Review of minibinder variants against a Streptomyces Mtc1 family protein

A tryptophan is the landmark of this site on the Mtc1 family protein from Streptomyces. It sits on a helix rich in acidic residues, a turn away from a glycine, and borders a hydrophobic patch that extends toward the protein's C-terminus. The binder is a helical minibinder of 82 residues. All structures and effects on binding described here are computed predictions, not measurements.

Target sequence: MAWTWRFETADGSETTPAVTPEEFTTQGDAESWIGEYWKELLEGGTERVKLSDDSGTELYAMSLREALDA

Starting binder sequence: SSGLTVPEAIELALELFREHAPEKADAARNAILRMRRRRGDLGLDPNDEEAIIREIKDVVQMQMQIAGRPFEEILEILAVLD

Predicted structure:
Amino acid sequence: MAWTWRFETADGSETTPAVTPEEFTTQGDAESWIGEYWKELLEGGTERVKLSDDSGTELYAMSLREALDA
Amino acid sequence: SSGLTVPEAIELALELFREHAPEKADAARNAILRMRRRRGDLGLDPNDEEAIIREIKDVVQMQMQIAGRPFEEILEILAVLD
Repeated sequence: MAWTWRFETADGSETTPAVTPEEFTTQGDAESWIGEYWKELLEGGTERVKLSDDSGTELYAMSLREALDA
Repeated sequence: SSGLTVPEAIELALELFREHAPEKADAARNAILRMRRRRGDLGLDPNDEEAIIREIKDVVQMQMQIAGRPFEEILEILAVLD
């Protein structure tokens, strides 16, 4: 099992991301990937992302829209 | 502030992580490296410092949010980078 992102619209519905993620071995690699692509994901319709660990446990969710507004 | 070169922006970004969110410094450095590689793969101008610095700021913003820094602090951090 690998570290994974779930991509959601603003209402929490799953959406297909504009950039297809790799499978990630570590949390750091997953977070590096989201840091690289978050604006492109937002432009492509992803409003929220949810990180799950390699056991399938959700670690956190965050809004890409709020990051843009910062 | 204004007029940073790309190397200066990267050095400042890493210093900001050491000060505000040391646990995210490796992820941020790797995101910057991946962004630079992607720009090369797309054939984008490697000397477009304004665009590269803008993308560095985008990485800094996201990694500080992941680290849980308050929005007001993130705004101050981004202001150091321009």

In the starting model, binder helix 2 runs along the target's acidic face, with binder K24, R34 and R38 paired with glutamates. Helix 3 lies beside target W38 and G35, and helix 4 meets the target's last residue, A70. Both chains have a methionine numbered 62, so these are distinguished by chain. Every replacement is in the binder and is made on the parent, meaning the best design up to that point.

Variant 1. K24->R + F71->L is strongly disfavored by the calculation. In the parent, binder K24 on helix 2 forms a salt bridge with target E31, and binder F71 on helix 4 rests against target A70. Both replacements keep the general chemistry of their positions, yet the variant cannot be placed reliably on the target. The contacts therefore offer no explanation, and neither replacement can be singled out.

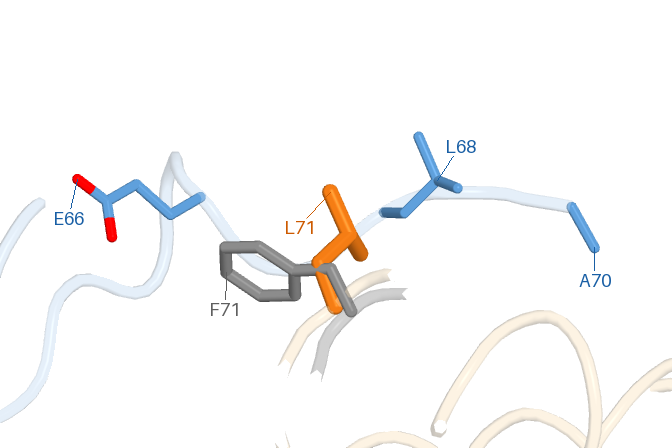
F71->L is shown near target E66, L68 and A70, with the old side chain in gray, the new one in orange and target residues in blue. Here and below, any dashes link polar atoms that lie close in one sampled model; a bond that most other predictions lack is treated as absent in the text.

Variant 2. The calculation strongly disfavors M62->Y. The parent's methionine projects from helix 3 into the patch formed by target I34, G35, W38 and M62. With tyrosine there, no dependable bound arrangement emerges. A rigid ring with a polar tip plausibly fits this nonpolar surface less well than a flexible thioether chain.

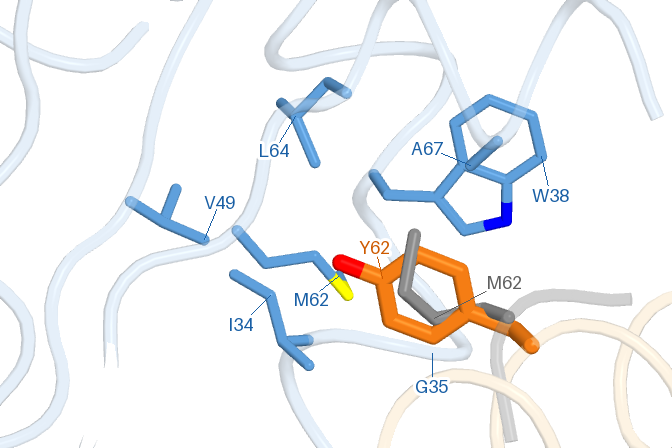
M62->Y is shown among target I34, G35, W38, M62 and L64.

Variant 3. M62->L is disfavored by the calculation. Leucine keeps the hydrophobic character that the parent presents to target I34, G35, W38 and M62, but the binder's placement becomes uncertain. Since this replacement stands alone, it suggests that side-chain shape matters here as well as hydrophobicity.

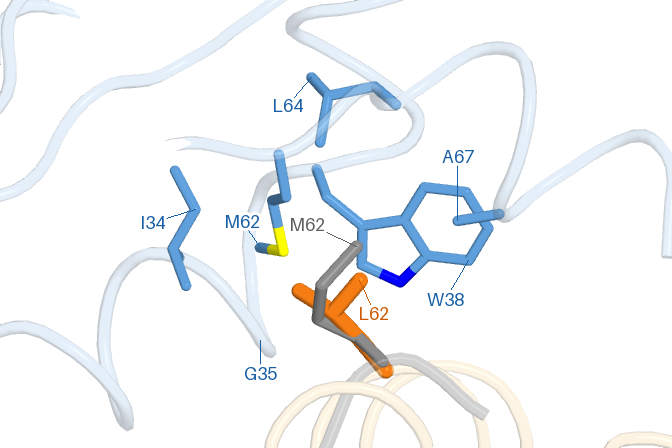
M62->L is shown with target I34, G35, W38 and M62.

Variant 4. Q61->V + M62->H is heavily disfavored. On helix 3 of the parent, Q61 lies against target W38 and A70 and hydrogen bonds to the backbone of target A67. A valine side chain cannot make that bond, and histidine brings a polar ring to the hydrophobic patch. Either could be costly, but the modelled complex is too uncertain to show what happens.

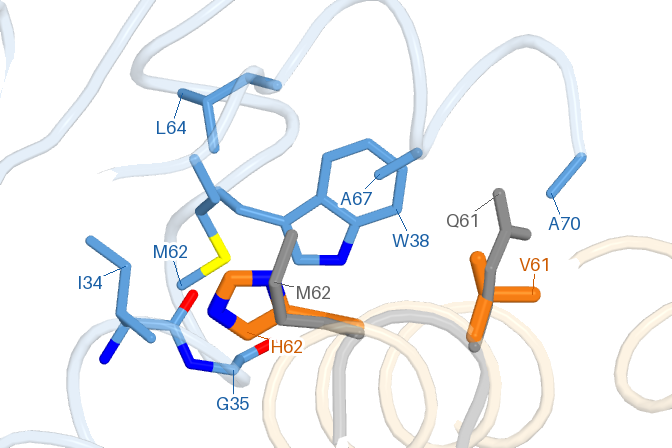
Q61->V + M62->H is shown with the variant laid onto the parent's pose, near target I34, W38, M62, A67 and A70.

Variant 5. With R34->G + D58->H, the design is strongly disfavored. In the parent, binder R34 forms salt bridges with target E22 and E36. Binder D58 pairs with target K39 and has a backbone hydrogen bond with target W38. The variant gives up both charged side chains, puts a helix-weakening glycine into helix 2, and has no reliable docking. How the loss divides between these changes is unknown.

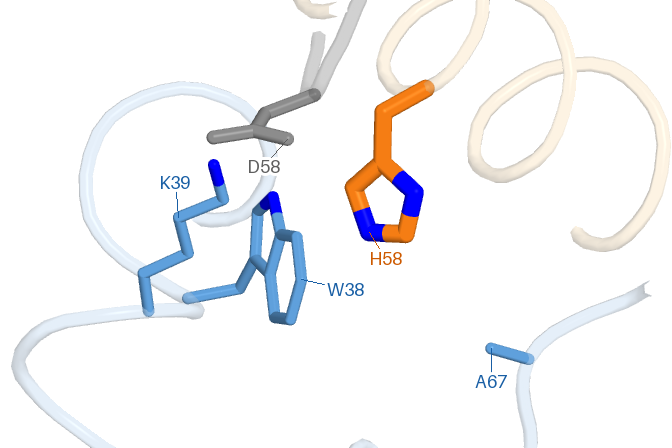
D58->H is shown beside target W38, K39 and A67.

Variant 6. The calculation disfavors V59->H + M62->W. Binder V59 on helix 3 only grazes target G35, whereas binder M62 sits well within the hydrophobic patch. Glycine lets a partner helix approach closely, so larger rings here may crowd the interface. That remains an inference, because the variant's position on the target is unresolved.

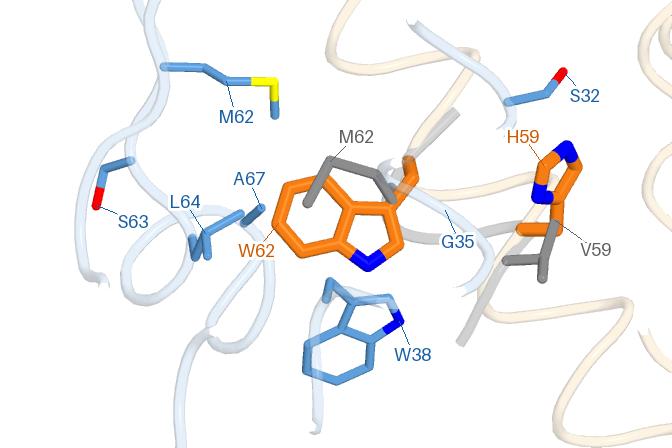
V59->H + M62->W is shown near target S32, G35, W38 and M62.

Variant 7. V59->I leaves the calculation essentially indifferent, and the starting design remains the parent. Isoleucine brushes target E36 as well as G35, without settling against either. Elsewhere, binder R38 switches its salt bridge from target E40 to E36. An added carbon at this marginal contact seems to be tolerated without contributing much.

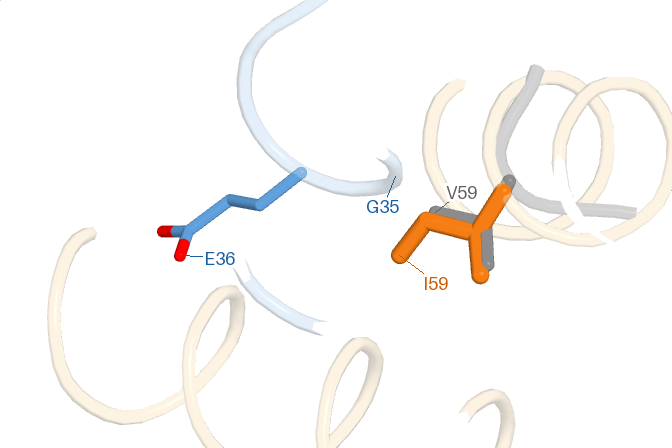
V59->I is shown next to target G35 and E36.

Variant 8. Q65->Y is strongly favored by the calculation and becomes the parent. The glutamine on helix 3 touches target A67 and hydrogen bonds to the backbone of target S63 and A67. Tyrosine instead lies against target M62, E66 and A67 and hydrogen bonds to E66. The likely advantage is that a broad ring covers the junction of the target's strand and last helix while still offering a polar group.

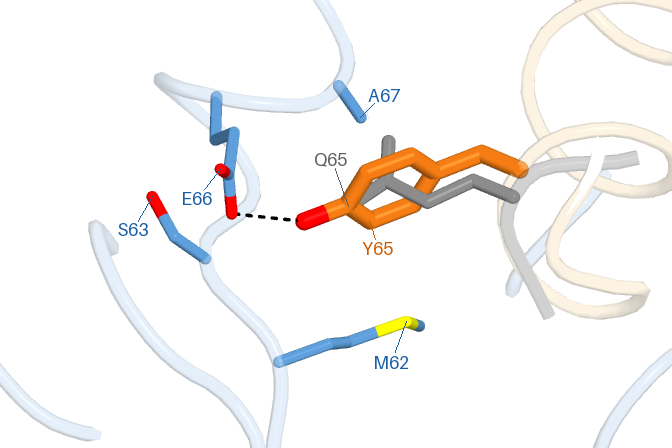
Q65->Y is shown with target M62, S63, E66 and A67.

Variant 9. G40->A + I66->A is disfavored by a wide margin. Binder position 40 has no lasting contact with the target in either form. Binder I66 on helix 3 touches target E31 and M62, and alanine keeps only the latter. New contacts from binder A27 to target E31 and from binder M35 to target E36 do not compensate. Lost hydrophobic bulk at position 66 is the more visible cause, though an effect of G40->A on the binder's fold cannot be excluded.

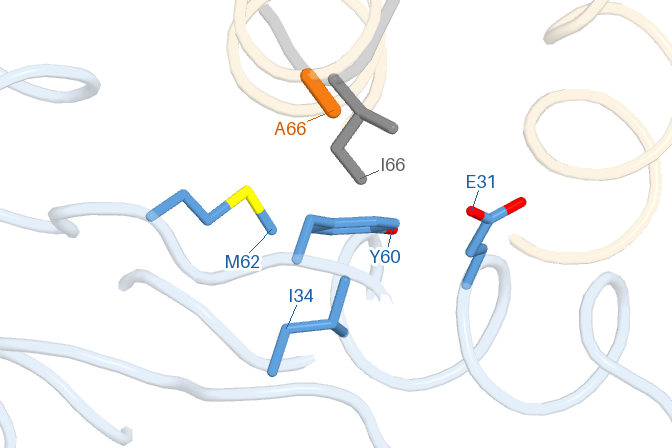
I66->A is shown near target E31, I34, Y60 and M62.

Variant 10. The pair Q61->R + M62->F is disfavored. Arginine keeps the contact with target W38 and the hydrogen bond to the backbone of target A67, but lacks the one that the parent's Q61 now makes to target L68. Phenylalanine retains target I34 and W38 while trading target G35 and M62 for L64 and A67. Binder Y65 also loses its packing against target E66, and binder I66 its contact with target M62. Helix 2 gains contacts, but helix 3 appears less well seated.

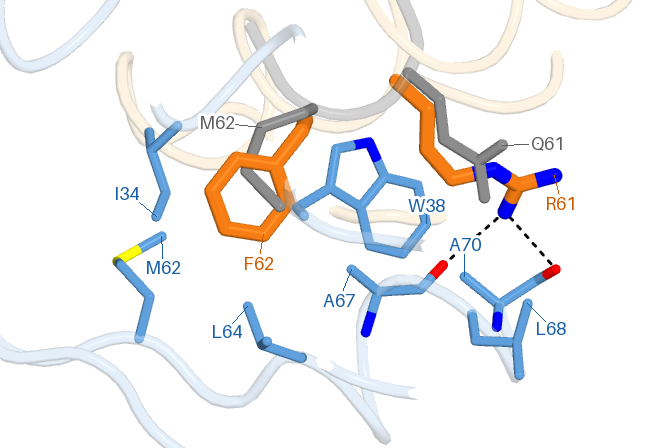
Q61->R + M62->F is shown among target I34, W38, L64, A67 and L68.

Variant 11. The calculation favors F71->A + L75->R, and both are carried forward. These helix 4 positions touch target A70 before and after, and binder I74 now joins them. A smaller residue at 71 may let the helix settle around the target's tail, while arginine may suit the acidic surroundings, although no salt bridge appears. Neither replacement is tested alone, so the gain belongs to the pair.

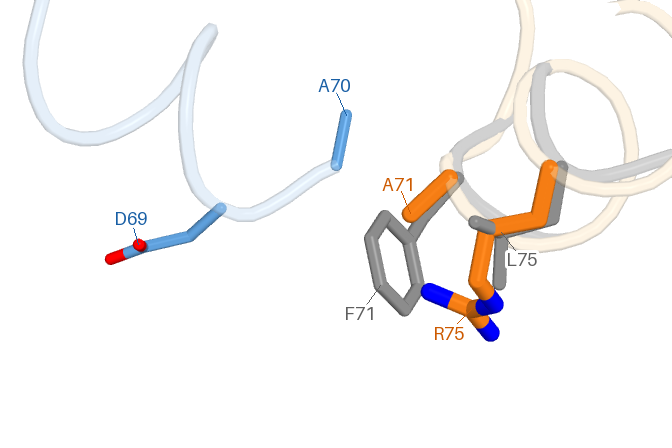
F71->A + L75->R is shown beside target D69 and A70.

Variant 12. A27->V + V59->I is favored and gives the next parent. Binder A27 on helix 2 has a backbone hydrogen bond with target S32. Valine keeps it and also nestles against target G28, E31 and S32, while binder I66 loses its contact with target E31. Position 59 still only skims target G35 and E36. Because V59->I alone is neutral in variant 7, albeit on an earlier parent, the gain probably comes from valine filling the space beside target G28.

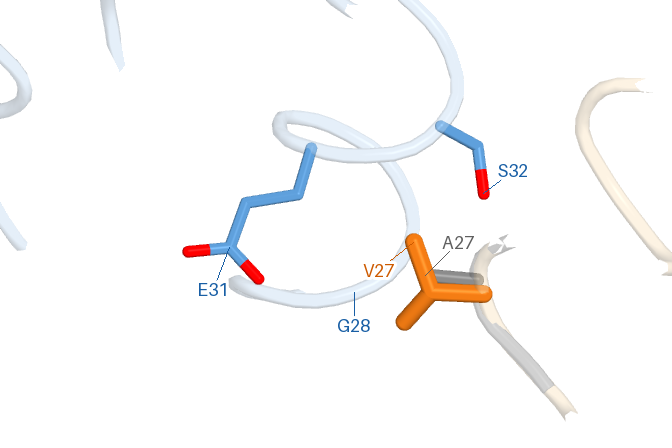
A27->V is shown with target G28, E31 and S32.

Variant 13. M62->V + Q63->I is neither favored nor disfavored, and the parent is kept. Valine holds on to target G35, W38 and M62 but no longer reaches I34. At binder position 63, a hydrogen bond to the backbone of target E31 gives way to nonpolar contact with target G35. Methionine is thus replaceable in this setting. The neighboring isoleucine may make up for the shorter valine, but the pair does not establish that.

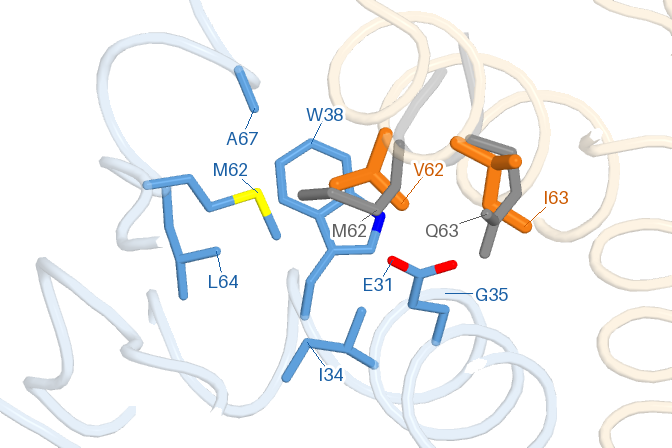
M62->V + Q63->I is shown near target E31, I34, G35, W38 and M62.

Variant 14. N30->T + M62->Y is strongly disfavored by the calculation. In the parent, binder N30 on helix 2 touches target S32 and hydrogen bonds to it, and threonine keeps the contact without the bond. Tyrosine meets the same target residues as methionine, while binder V27 slips off target G28 and binder I66 picks up target Y60. Taken with variant 2, this points to tyrosine as a likely liability: touching the same neighbors need not mean fitting them equally well.

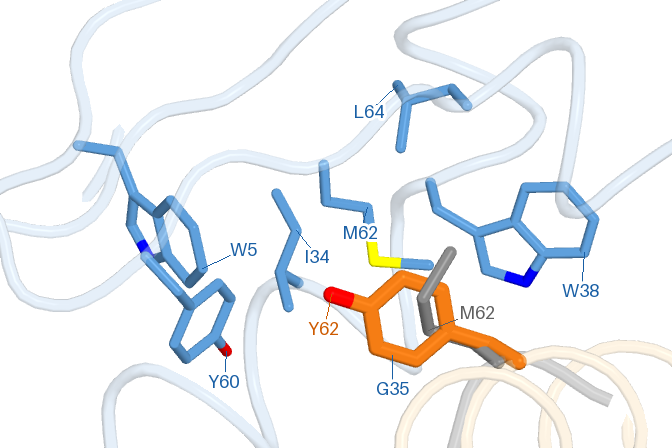
M62->Y is shown among target I34, G35, W38, Y60 and M62.

Variant 15. R34->K comes out about level with the parent and is not retained. Arginine forms salt bridges with target E22 and E36 and leans on target W33. Lysine makes only glancing contact with these residues and with target D29. A positive charge near this acidic cluster may be sufficient, even without well-defined ion pairs.

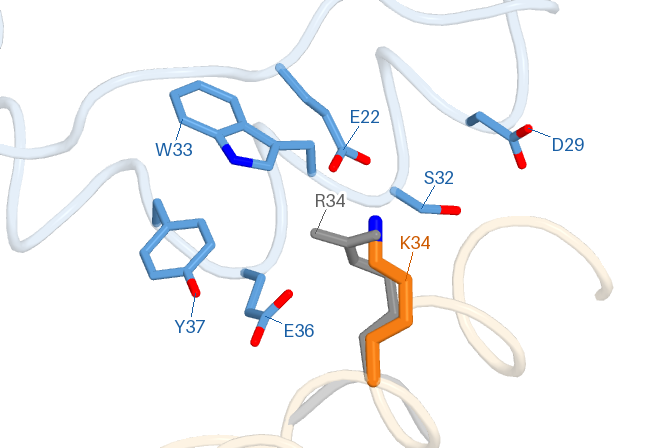
R34->K is shown with target E22, D29, W33 and E36.

Variant 16. The calculation disfavors K24->L + R38->F. Leucine loses the salt bridge with target E31 and scarcely reaches that residue. Phenylalanine stays against target Y37, but lacks arginine's hydrogen bond to it and the salt bridge with target E36. Removing positive charge from both ends of this stretch of helix 2 probably spoils its match to the acidic face, although the separate costs are unknown.

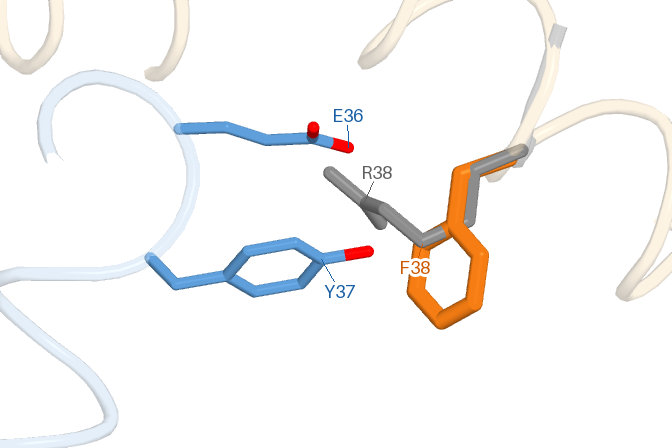
R38->F is shown beside target E36 and Y37.

Variant 17. D58->E + I66->K is heavily disfavored. Glutamate reproduces aspartate's interactions with target W38 and K39, and lysine touches target Y60 as well as M62. Around them, binder M62 loses target I34, binder Y65 loses target M62, and binder V27 loses target G28. A charge at the rim of the hydrophobic patch could cause this loosening, but so could the longer acid pushing on helix 3.

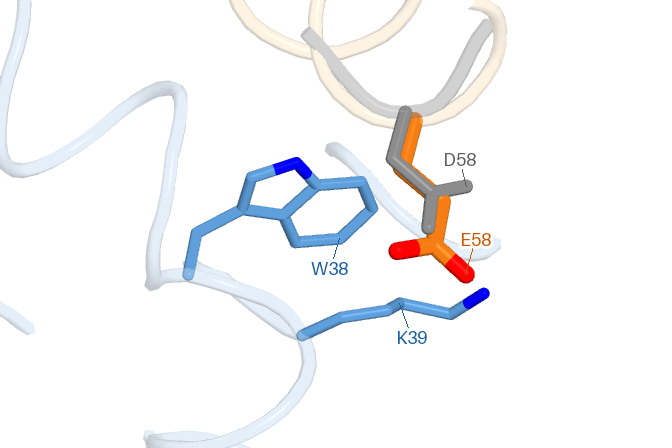
D58->E is shown next to target W38 and K39.

Variant 18. With M35->Y + Y65->K, the design is disfavored. Binder position 35 on helix 2 rests against target E36 with either side chain. Lysine at 65 forms a salt bridge with target E66 and keeps target A67, but no longer covers target M62. In line with variant 8, the ring's coverage appears more valuable than the new ion pair, though M35->Y may contribute to the loss.

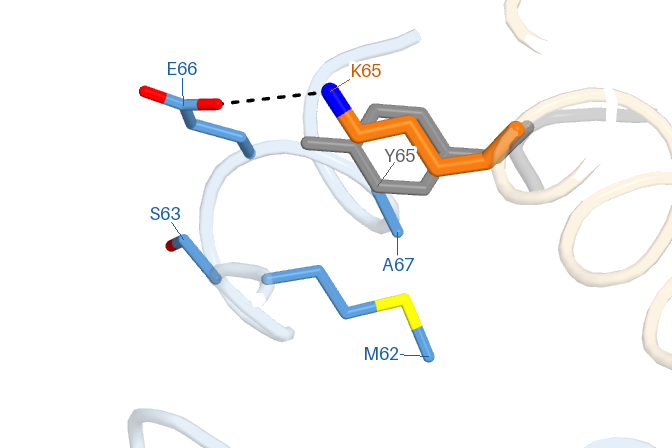
Y65->K is shown with target M62, S63, E66 and A67.

Variant 19. D41->R + L42->E makes no appreciable difference to the calculation, so the parent stands. These helix 2 positions make no persistent contact with the target before or after. Their distance from the interface probably explains why even a charge reversal is tolerated.

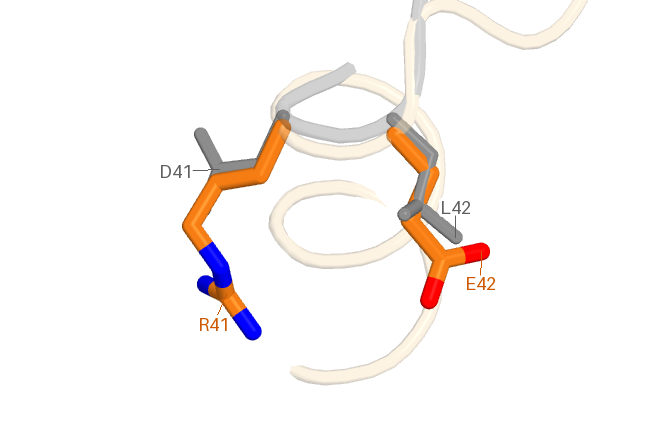
D41->R + L42->E is shown with no target residue close enough to be drawn.

The best design overall is variant 12, which carries A27->V + V59->I + Q65->Y + F71->A + L75->R. The calculation strongly favors it over the start, and its interface is predicted with confidence.

Final binder sequence: SSGLTVPEAIELALELFREHAPEKADVARNAILRMRRRRGDLGLDPNDEEAIIREIKDIVQMQMYIAGRPAEEIREILAVLD

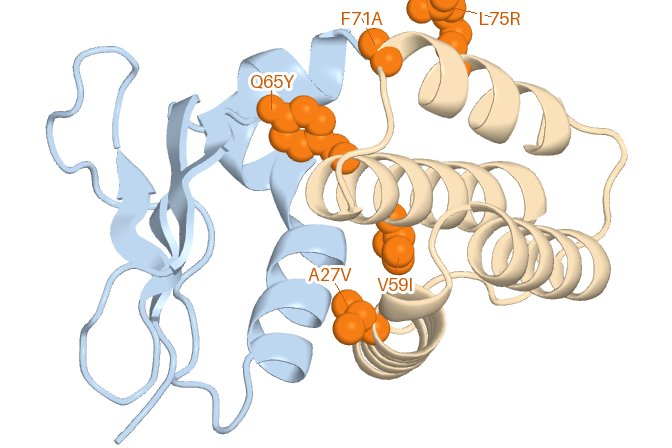
The final complex is shown with the target in pale blue, the binder in pale orange and the side chains that differ from the start as orange spheres.

The predictions favor a binder whose helix 3 fits closely over target I34, G35, W38 and M62. Methionine is the best-supported choice at binder position 62. Leucine and every variant with a ring there are disfavored, while valine holds level when accompanied by Q63->I. Tyrosine at binder position 65, covering target M62, E66 and A67, gives the clearest gain in predicted binding. Binder D58, Q61 and I66 are worth keeping as a short acid, a hydrogen-bonding amide and a bulky aliphatic residue, although that evidence comes only from paired replacements.

On helix 2, the predictions favor valine at binder position 27 against target G28, E31 and S32, and basic residues at binder positions 24, 34 and 38 facing the glutamates, with lysine about as good as arginine at 34. On helix 4, they favor alanine at 71 together with arginine at 75, near the target's C-terminus. The changes to avoid are placing a ring at binder position 62 and, less certainly, shrinking or charging position 66, exchanging the ring at 65 for lysine, or stripping the positive charge from helix 2.